# Designing a minibinder for a TerD domain-containing protein

The target is a TerD domain-containing protein from Actinomycetes.

Target sequence: MEVLPRGGVVDLPVEERTWSVTVGWPRLGNPAVDVDVVAFLTDGNDEVRADSDFVFYNAPLAPSGAVELTLGRTDESVVEVRLDQVPMDVDSITIAATLPPGHTFGLVGGVHLMVRTGAGVPHLRSVLDSATTEQSLLLARIYRRGGRWRFRAVGQGYEFGLAELAVKFGVEVDD

Starting binder: SEEIEALKAELKALYKELKALKQQIYAVFEEYQEVASKGNLSEEDKAKLEALEAEIIALEAEYEEIFEEYMYVKYQKDQAQ

Structure prediction before any mutation:
Amino acid sequence: MEVLPRGGVVDLPVEERTWSVTVGWPRLGNPAVDVDVVAFLTDGNDEVRADSDFVFYNAPLAPSGAVELTLGRTDESVVEVRLDQVPMDVDSITIAATLPPGHTFGLVGGVHLMVRTGAGVPHLRSVLDSATTEQSLLLARIYRRGGRWRFRAVGQGYEFGLAELAVKFGVEVDD
Amino acid sequence: SEEIEALKAELKALYKELKALKQQIYAVFEEYQEVASKGNLSEEDKAKLEALEAEIIALEAEYEEIFEEYMYVKYQKDQAQ
């Protein structure tokens, strides 16, 4: 099992078509807060093809079946990724976390990623703990490169929440 | 199929119910931390902490009950696909 630093990249084994990304955070952060985990399926311009490629609590399963949000313990959320169901015009899956207004990742503490194969075998882990004032955090990007899928541990954060993050990835806001 | 779509709809509803419970649990945790962080705890503060602990236990028990149903429905959906 590999420990991947912030910004690190690995190739995913071609034989492994299903992955789970467990996102964990300190249960008793200061203050304690639930972390909202989301995913964006984006094209080569970092934009969703349609609003349904924004996967969040009110739409936890992408229509293709490629990405599904599931729950675990109260201090974690899971993103299941089925690479063989990712549409050919989707280049990237970005996993992100957001907090309610008035909360920051500096006060939550480090966000832990555990990546497992579809059989549940640990493959890599990462700790993203550099955030301070940010309300949202890009955790990971799973993207196409050279006929393969790669995993990047990201750690880039923003001082805005989910609505602005979604607009950044091309999600349309209805009036 | 009609069966798969019904399972997906039920799973979504359970996901949202669990998410709301999780948010409630964290709200009670935050209130607990606010009271617990005081330098000198009054008897009223100590009683409040006990009440918040009892509330967390009750909410976590409710979460676990619904979580078992959620995992069962998820299993059924995954087997049908």

All structures and binding outcomes here were predicted by computer, and none has been measured.

## The binder's aromatic side chains

The first design, Y15V+K16N, was expected to hurt binding badly. The binder's Tyr15 had rested against the target's Tyr57, Pro60, Leu69, Thr70 and Leu71, while Lys16 hydrogen-bonded to the target's Asn58. No reliable complex emerged after the swaps. Valine may be too short to cover that largely nonpolar patch, but either change could have been responsible.

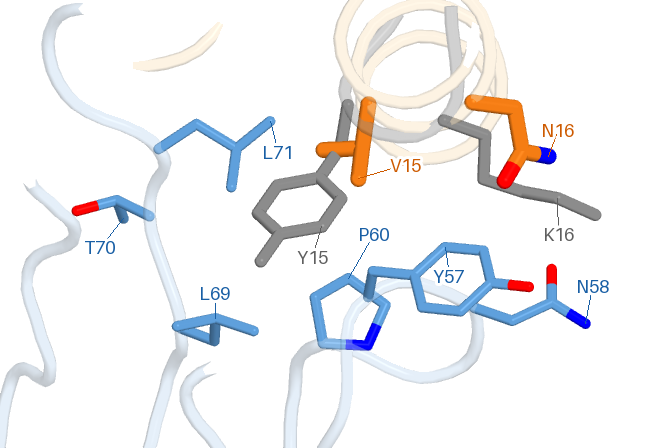
Y15V+K16N near the target's Tyr57, Asn58, Pro60 and Leu69 to Leu71, with old side chains gray, new ones orange and target residues blue. The close-ups each come from a single predicted structure, whose polar contacts are dashed; some don't hold up in repeat predictions, and the text doesn't count them.

I25L+F67Y was computed to be about neutral. Leu25 settled against the target's Thr74, which isoleucine had only grazed. Phe67 had lain against the target's Leu71 and Gly72, and tyrosine kept the Gly72 contact while hydrogen-bonding to the Leu71 backbone. The added contacts brought no clear gain, so the starting binder remained the best design so far.

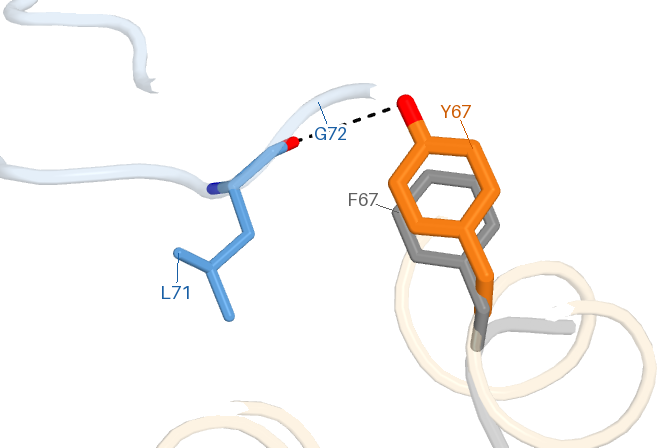
F67Y beside the target's Leu71 and Gly72.

Y26M+Y70F was computed to be strongly unfavorable. The binder's Tyr26 had covered the target's Ala32, Val33 and Asp34, with hydrogen bonds to Trp25 and the Thr74 backbone. Its Tyr70 had leaned on the target's Thr70 and Leu71 and bonded to the Leu71 backbone. Both swaps removed a hydroxyl, and the model could no longer place the binder with confidence, though the pair did not show which loss mattered more.

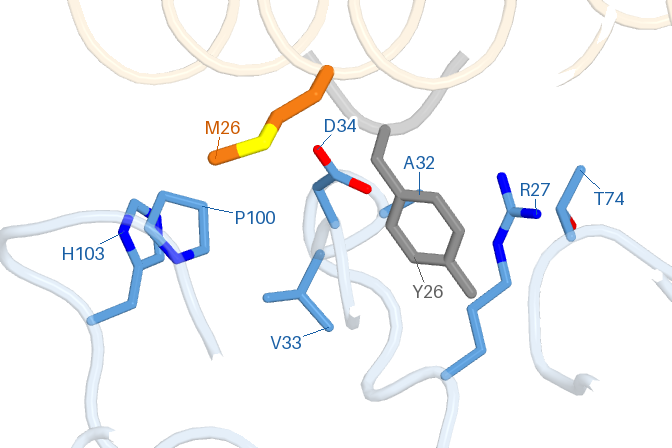
Y26M among the target's Arg27, Ala32, Val33, Asp34, Thr74, Pro100 and His103.

On its own, Y26N was expected to hurt severely. Again there was no trustworthy bound structure. Asparagine can form hydrogen bonds, but it probably lacked both the reach to find tyrosine's partners and the broad ring that had covered the target's loop.

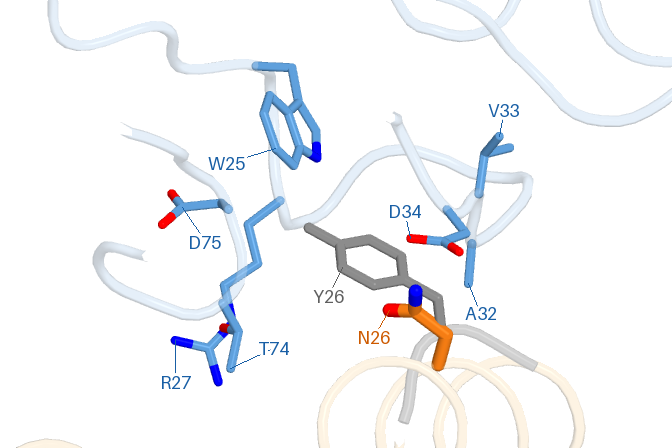
Y26N with the target's Trp25, Arg27, Ala32 to Asp34, Thr74 and Asp75.

## The outer edges of the interface

K12R+Q33Y was computed to be unfavorable. Arg12 kept lysine's contact with the target's Pro60 but lost its hydrogen bond to the Asn58 backbone. Gln33 had bonded to the backbone of the target's Gly29 and Ala32 and nestled against Pro31 and Ala32, whereas tyrosine engaged Asn30 instead. Both positions thus gave up backbone hydrogen bonds, and either could account for the decline.

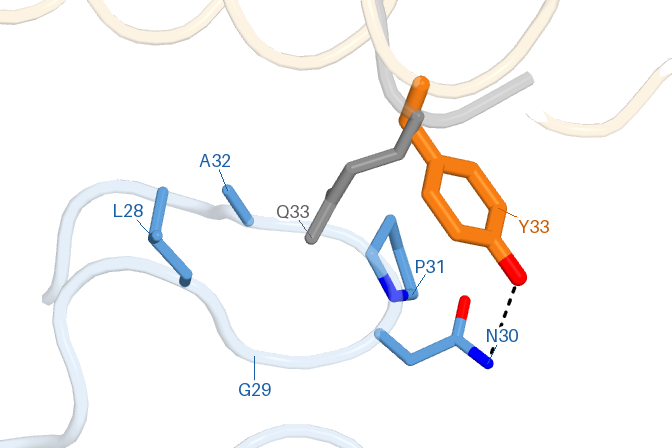
Q33Y at the target loop running from Leu28 to Ala32.

The single swap Q33A was also expected to hurt. Alanine made no lasting contact with the target, and the binder's Glu30 lost touch with the target's Pro31. Glutamine's amide can both donate and accept hydrogen bonds, which likely suits this loop's exposed backbone better than a methyl group or a bulky ring.

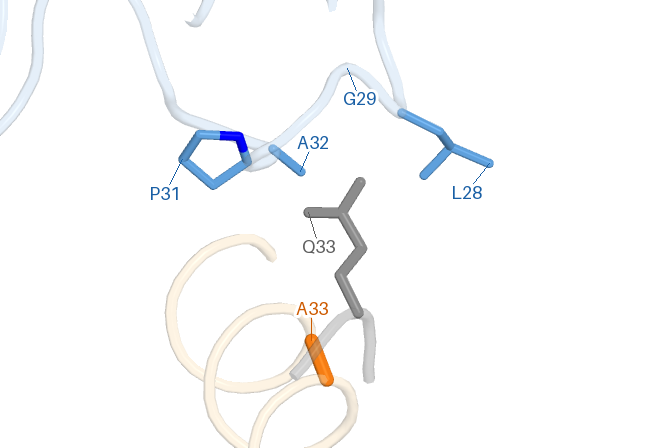
Q33A facing the target's Leu28, Gly29, Pro31 and Ala32.

On the binder's second helix, K77Y came out as unfavorable in the calculation. Lys77 had formed a salt bridge with the target's Glu68, despite lying near the positive Arg82. Tyrosine merely brushed the target's Leu61 and Glu68. Although the binder's Lys74 picked up a bridge to Glu68, the result suggested that a positive charge at position 77 was worth keeping.

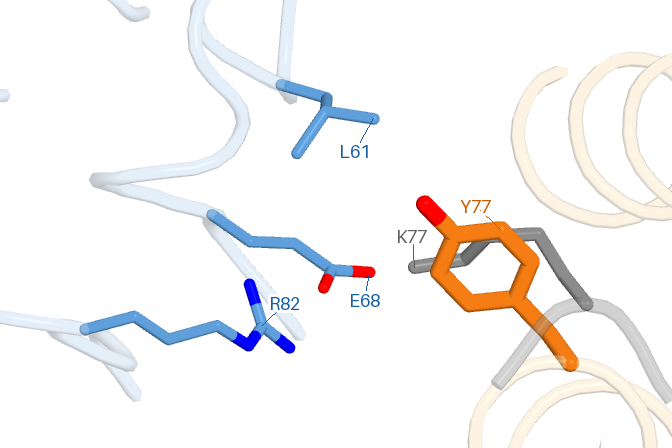
K77Y near the target's Leu61, Glu68 and Arg82.

## The middle of the first helix

Y15M+Q23Y was expected to make little difference and was not kept. Met15 retained tyrosine's contacts with the target's Tyr57, Pro60, Thr70 and Leu71, giving up Leu69. Gln23 had hardly reached the target's Asp34, and Tyr23 found no steady partner. A long nonpolar side chain therefore seemed able to stand in for the ring at position 15.

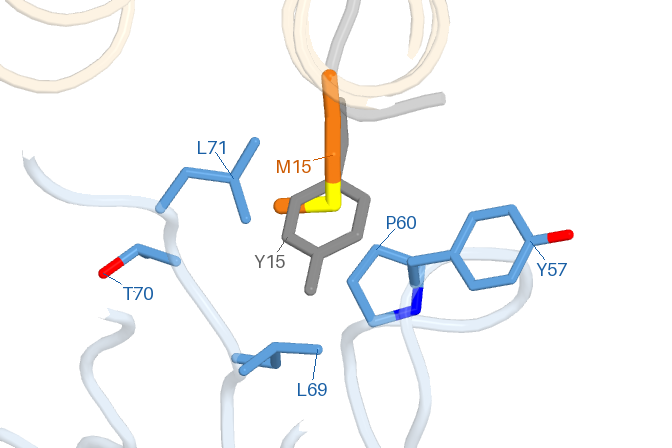
Y15M against the target's Tyr57, Pro60, Leu69, Thr70 and Leu71.

Tried alone, Y26M was computed to be highly unfavorable. Methionine touched the target's Val33, Asp34, Pro100 and His103, but tyrosine's hydrogen bonds to Trp25 and Thr74 were gone. The binder's Lys22 also lost its salt bridge to the target's Asp34. Taken with the asparagine result, this suggested that position 26 needed the ring and hydroxyl together.

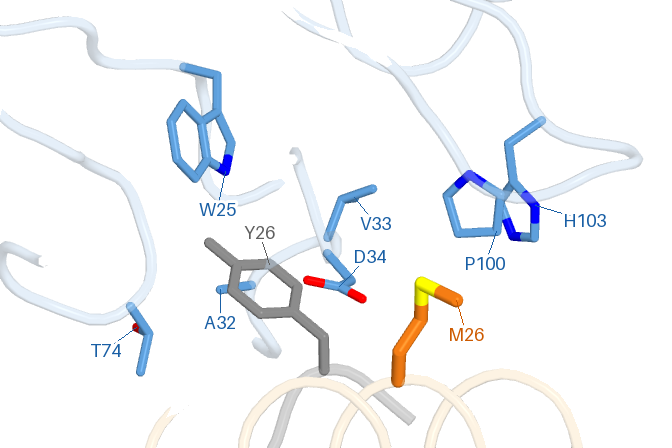
Y26M with the target's Trp25, Ala32 to Asp34, Thr74, Pro100 and His103.

K19R was expected to help, and it became the best design so far. Lys19 had bridged to the target's Asp34 and Asp36 and hydrogen-bonded to the Val35 backbone. Arginine kept only the Asp36 bridge but also lay against the target's Tyr57. Its flat, charged guanidinium group may suit a spot where an acid and an aromatic ring sit together. Later designs all carried Arg19.

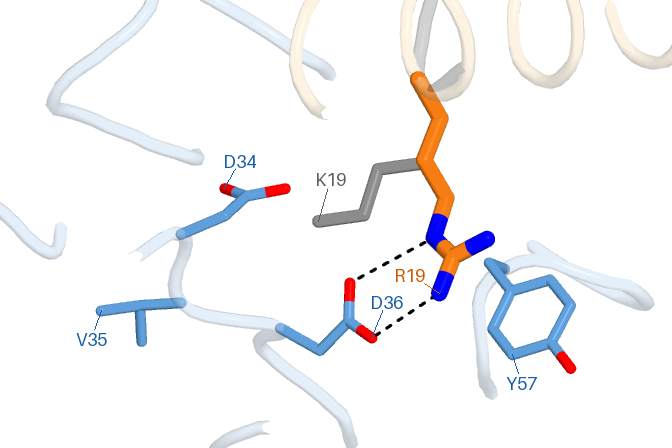
K19R beside the target's Asp34, Val35, Asp36 and Tyr57.

With Y15E, the expectation was that binding would be badly hurt. The binder shifted to a different pose, in which Glu15 touched only the target's Leu71. Burying a charge against a largely nonpolar patch is costly, which may explain why glutamate failed where the similarly sized methionine had been tolerated.

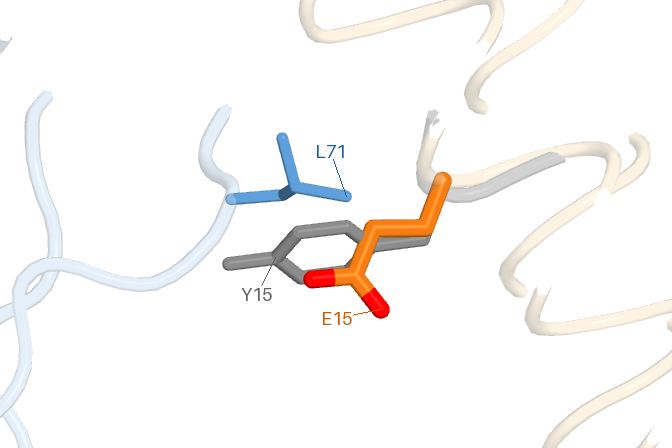
Y15E near the target's Leu71, with the old binder laid onto the new pose.

## Charged contacts along both helices

F67Y+K74H was computed to be unfavorable relative to the Arg19 design. Position 67 touched the target's Gly72 before and after. His74 kept lysine's contact with the target's Thr70 but lost the salt bridge to Glu80, and the binder's Asp78 lost one to the target's Arg82. A new bridge from the binder's Glu64 to the target's Arg73 evidently did not compensate. Since F67Y had appeared in a neutral pair earlier, the mostly uncharged histidine was the likelier cause, though it was never tried alone.

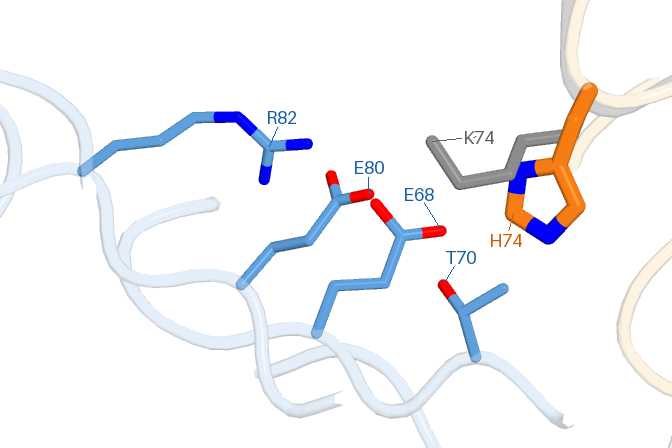
K74H among the target's Glu68, Thr70, Glu80 and Arg82.

K22I+E30L was expected to hurt a great deal. Lys22 had lain along the target's Asp34 and Thr74, forming a salt bridge with Asp34 and a hydrogen bond to the Val35 backbone. Glu30 had touched the target's Pro31. With both made nonpolar, no dependable pose was found. Isoleucine cannot make lysine's polar bonds, which is a plausible cause, but the leucine may have contributed.

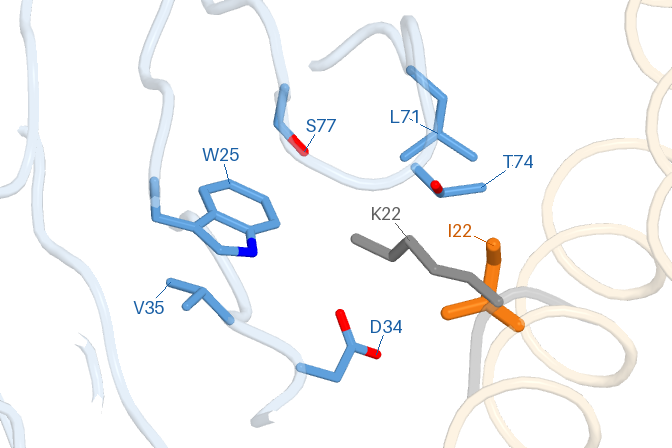
K22I near the target's Trp25, Asp34, Val35, Leu71, Thr74 and Ser77, with the variant laid onto the earlier design's pose.

F67V+K77R was computed to be favorable, and both swaps joined Arg19 in the new best design so far. Val67 touched the target's Gly72 as phenylalanine had, and Arg77 preserved the salt bridge to the target's Glu68. The binder's Tyr70 let go of the target's Leu71 and bonded to the Leu69 backbone instead, while the binder's Asp78 no longer sat near the like-charged Glu68. Those shifts may have helped, but the contacts did not clearly explain the gain, and neither swap could be credited alone.

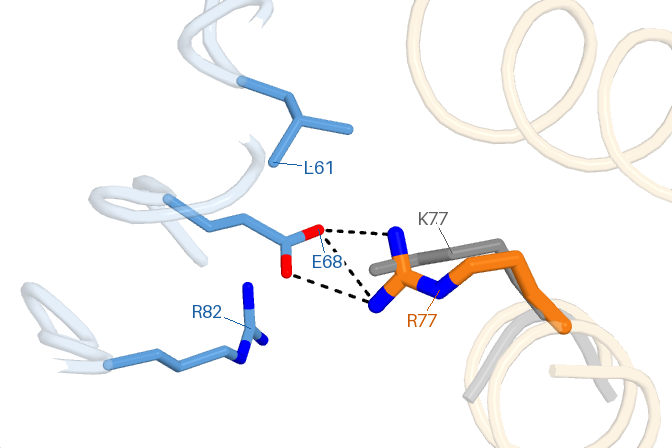
K77R near the target's Leu61, Glu68 and Arg82.

## Hydrogen bonds to the target's backbone

K12Q was expected neither to help nor to hurt, so lysine stayed. Glutamine made the same hydrogen bond to the backbone of the target's Asn58, suggesting that this bond did not depend on a charge.

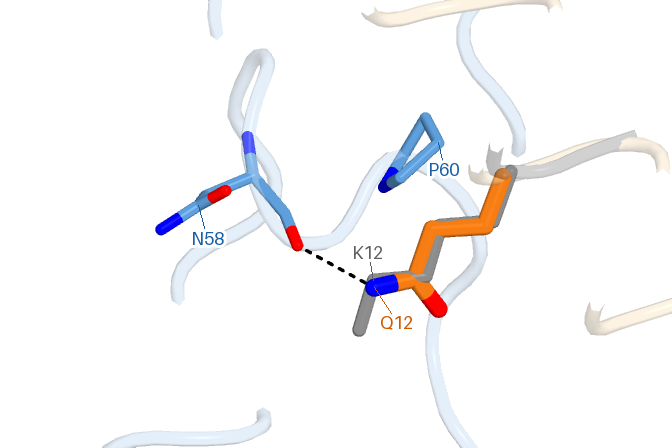
K12Q beside the target's Asn58 and Pro60.

For K22R, the computed outcome was essentially unchanged, and the swap was not adopted. Arginine kept lysine's contacts, reached the target's Trp25, and added hydrogen bonds to Ser77 and the backbone of Arg73 and Glu76. Meanwhile, the binder's Tyr26 lost its packing against the target's Thr74, and Val67 lost Gly72. The gains and losses may have cancelled.

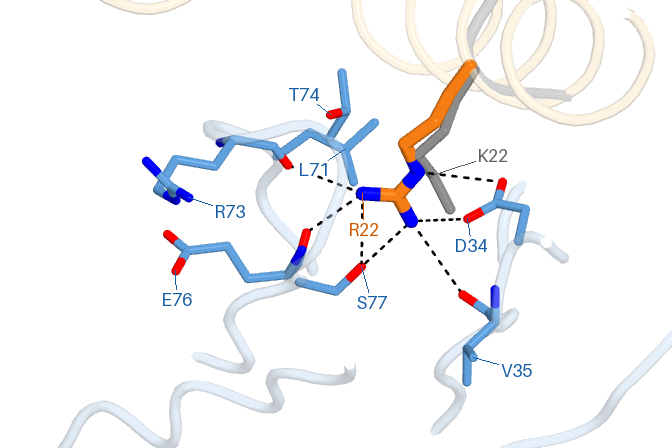
K22R among the target's Asp34, Val35, Leu71, Arg73, Thr74, Glu76 and Ser77.

## What this target wants from a binder

The best design overall carried K19R+F67V+K77R. It was computed to be far more favorable than the starting binder, with a confidently modelled interface.

Final binder: SEEIEALKAELKALYKELRALKQQIYAVFEEYQEVASKGNLSEEDKAKLEALEAEIIALEAEYEEIVEEYMYVKYQRDQAQ

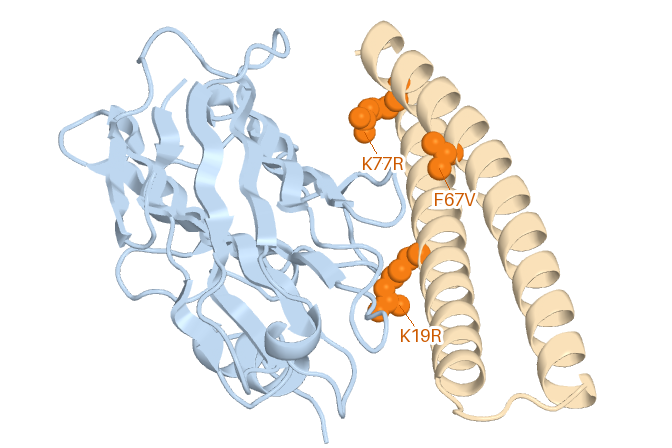
The final complex, with the target pale blue, the binder pale orange and the side chains that differ from the start as orange spheres.

The predictions favored a first helix anchored at binder positions 15 and 26. Position 15 suited a large, uncharged side chain, tyrosine or apparently methionine, over the target's Tyr57, Pro60 and Leu71. Position 26 favored tyrosine, which combined packing with hydrogen bonds to the target's Trp25 and Thr74. Farther along, Gln33 suited the backbone of the target's loop from Gly29 to Ala32.

They also favored long, positive side chains opposite the target's acids: arginine at binder position 19 for Asp36, lysine or arginine at 22 for Asp34, probably lysine at 74 for Glu80, and a positive charge at 77 for Glu68. The best design paired Arg77 with Val67, so position 67 did not need a ring.

The predictions argued against glutamate at 15, methionine or asparagine at 26, alanine at 33 and tyrosine at 77. Valine at 15, isoleucine at 22, tyrosine at 33 and histidine at 74 were also suspect, though each was seen only in a pair.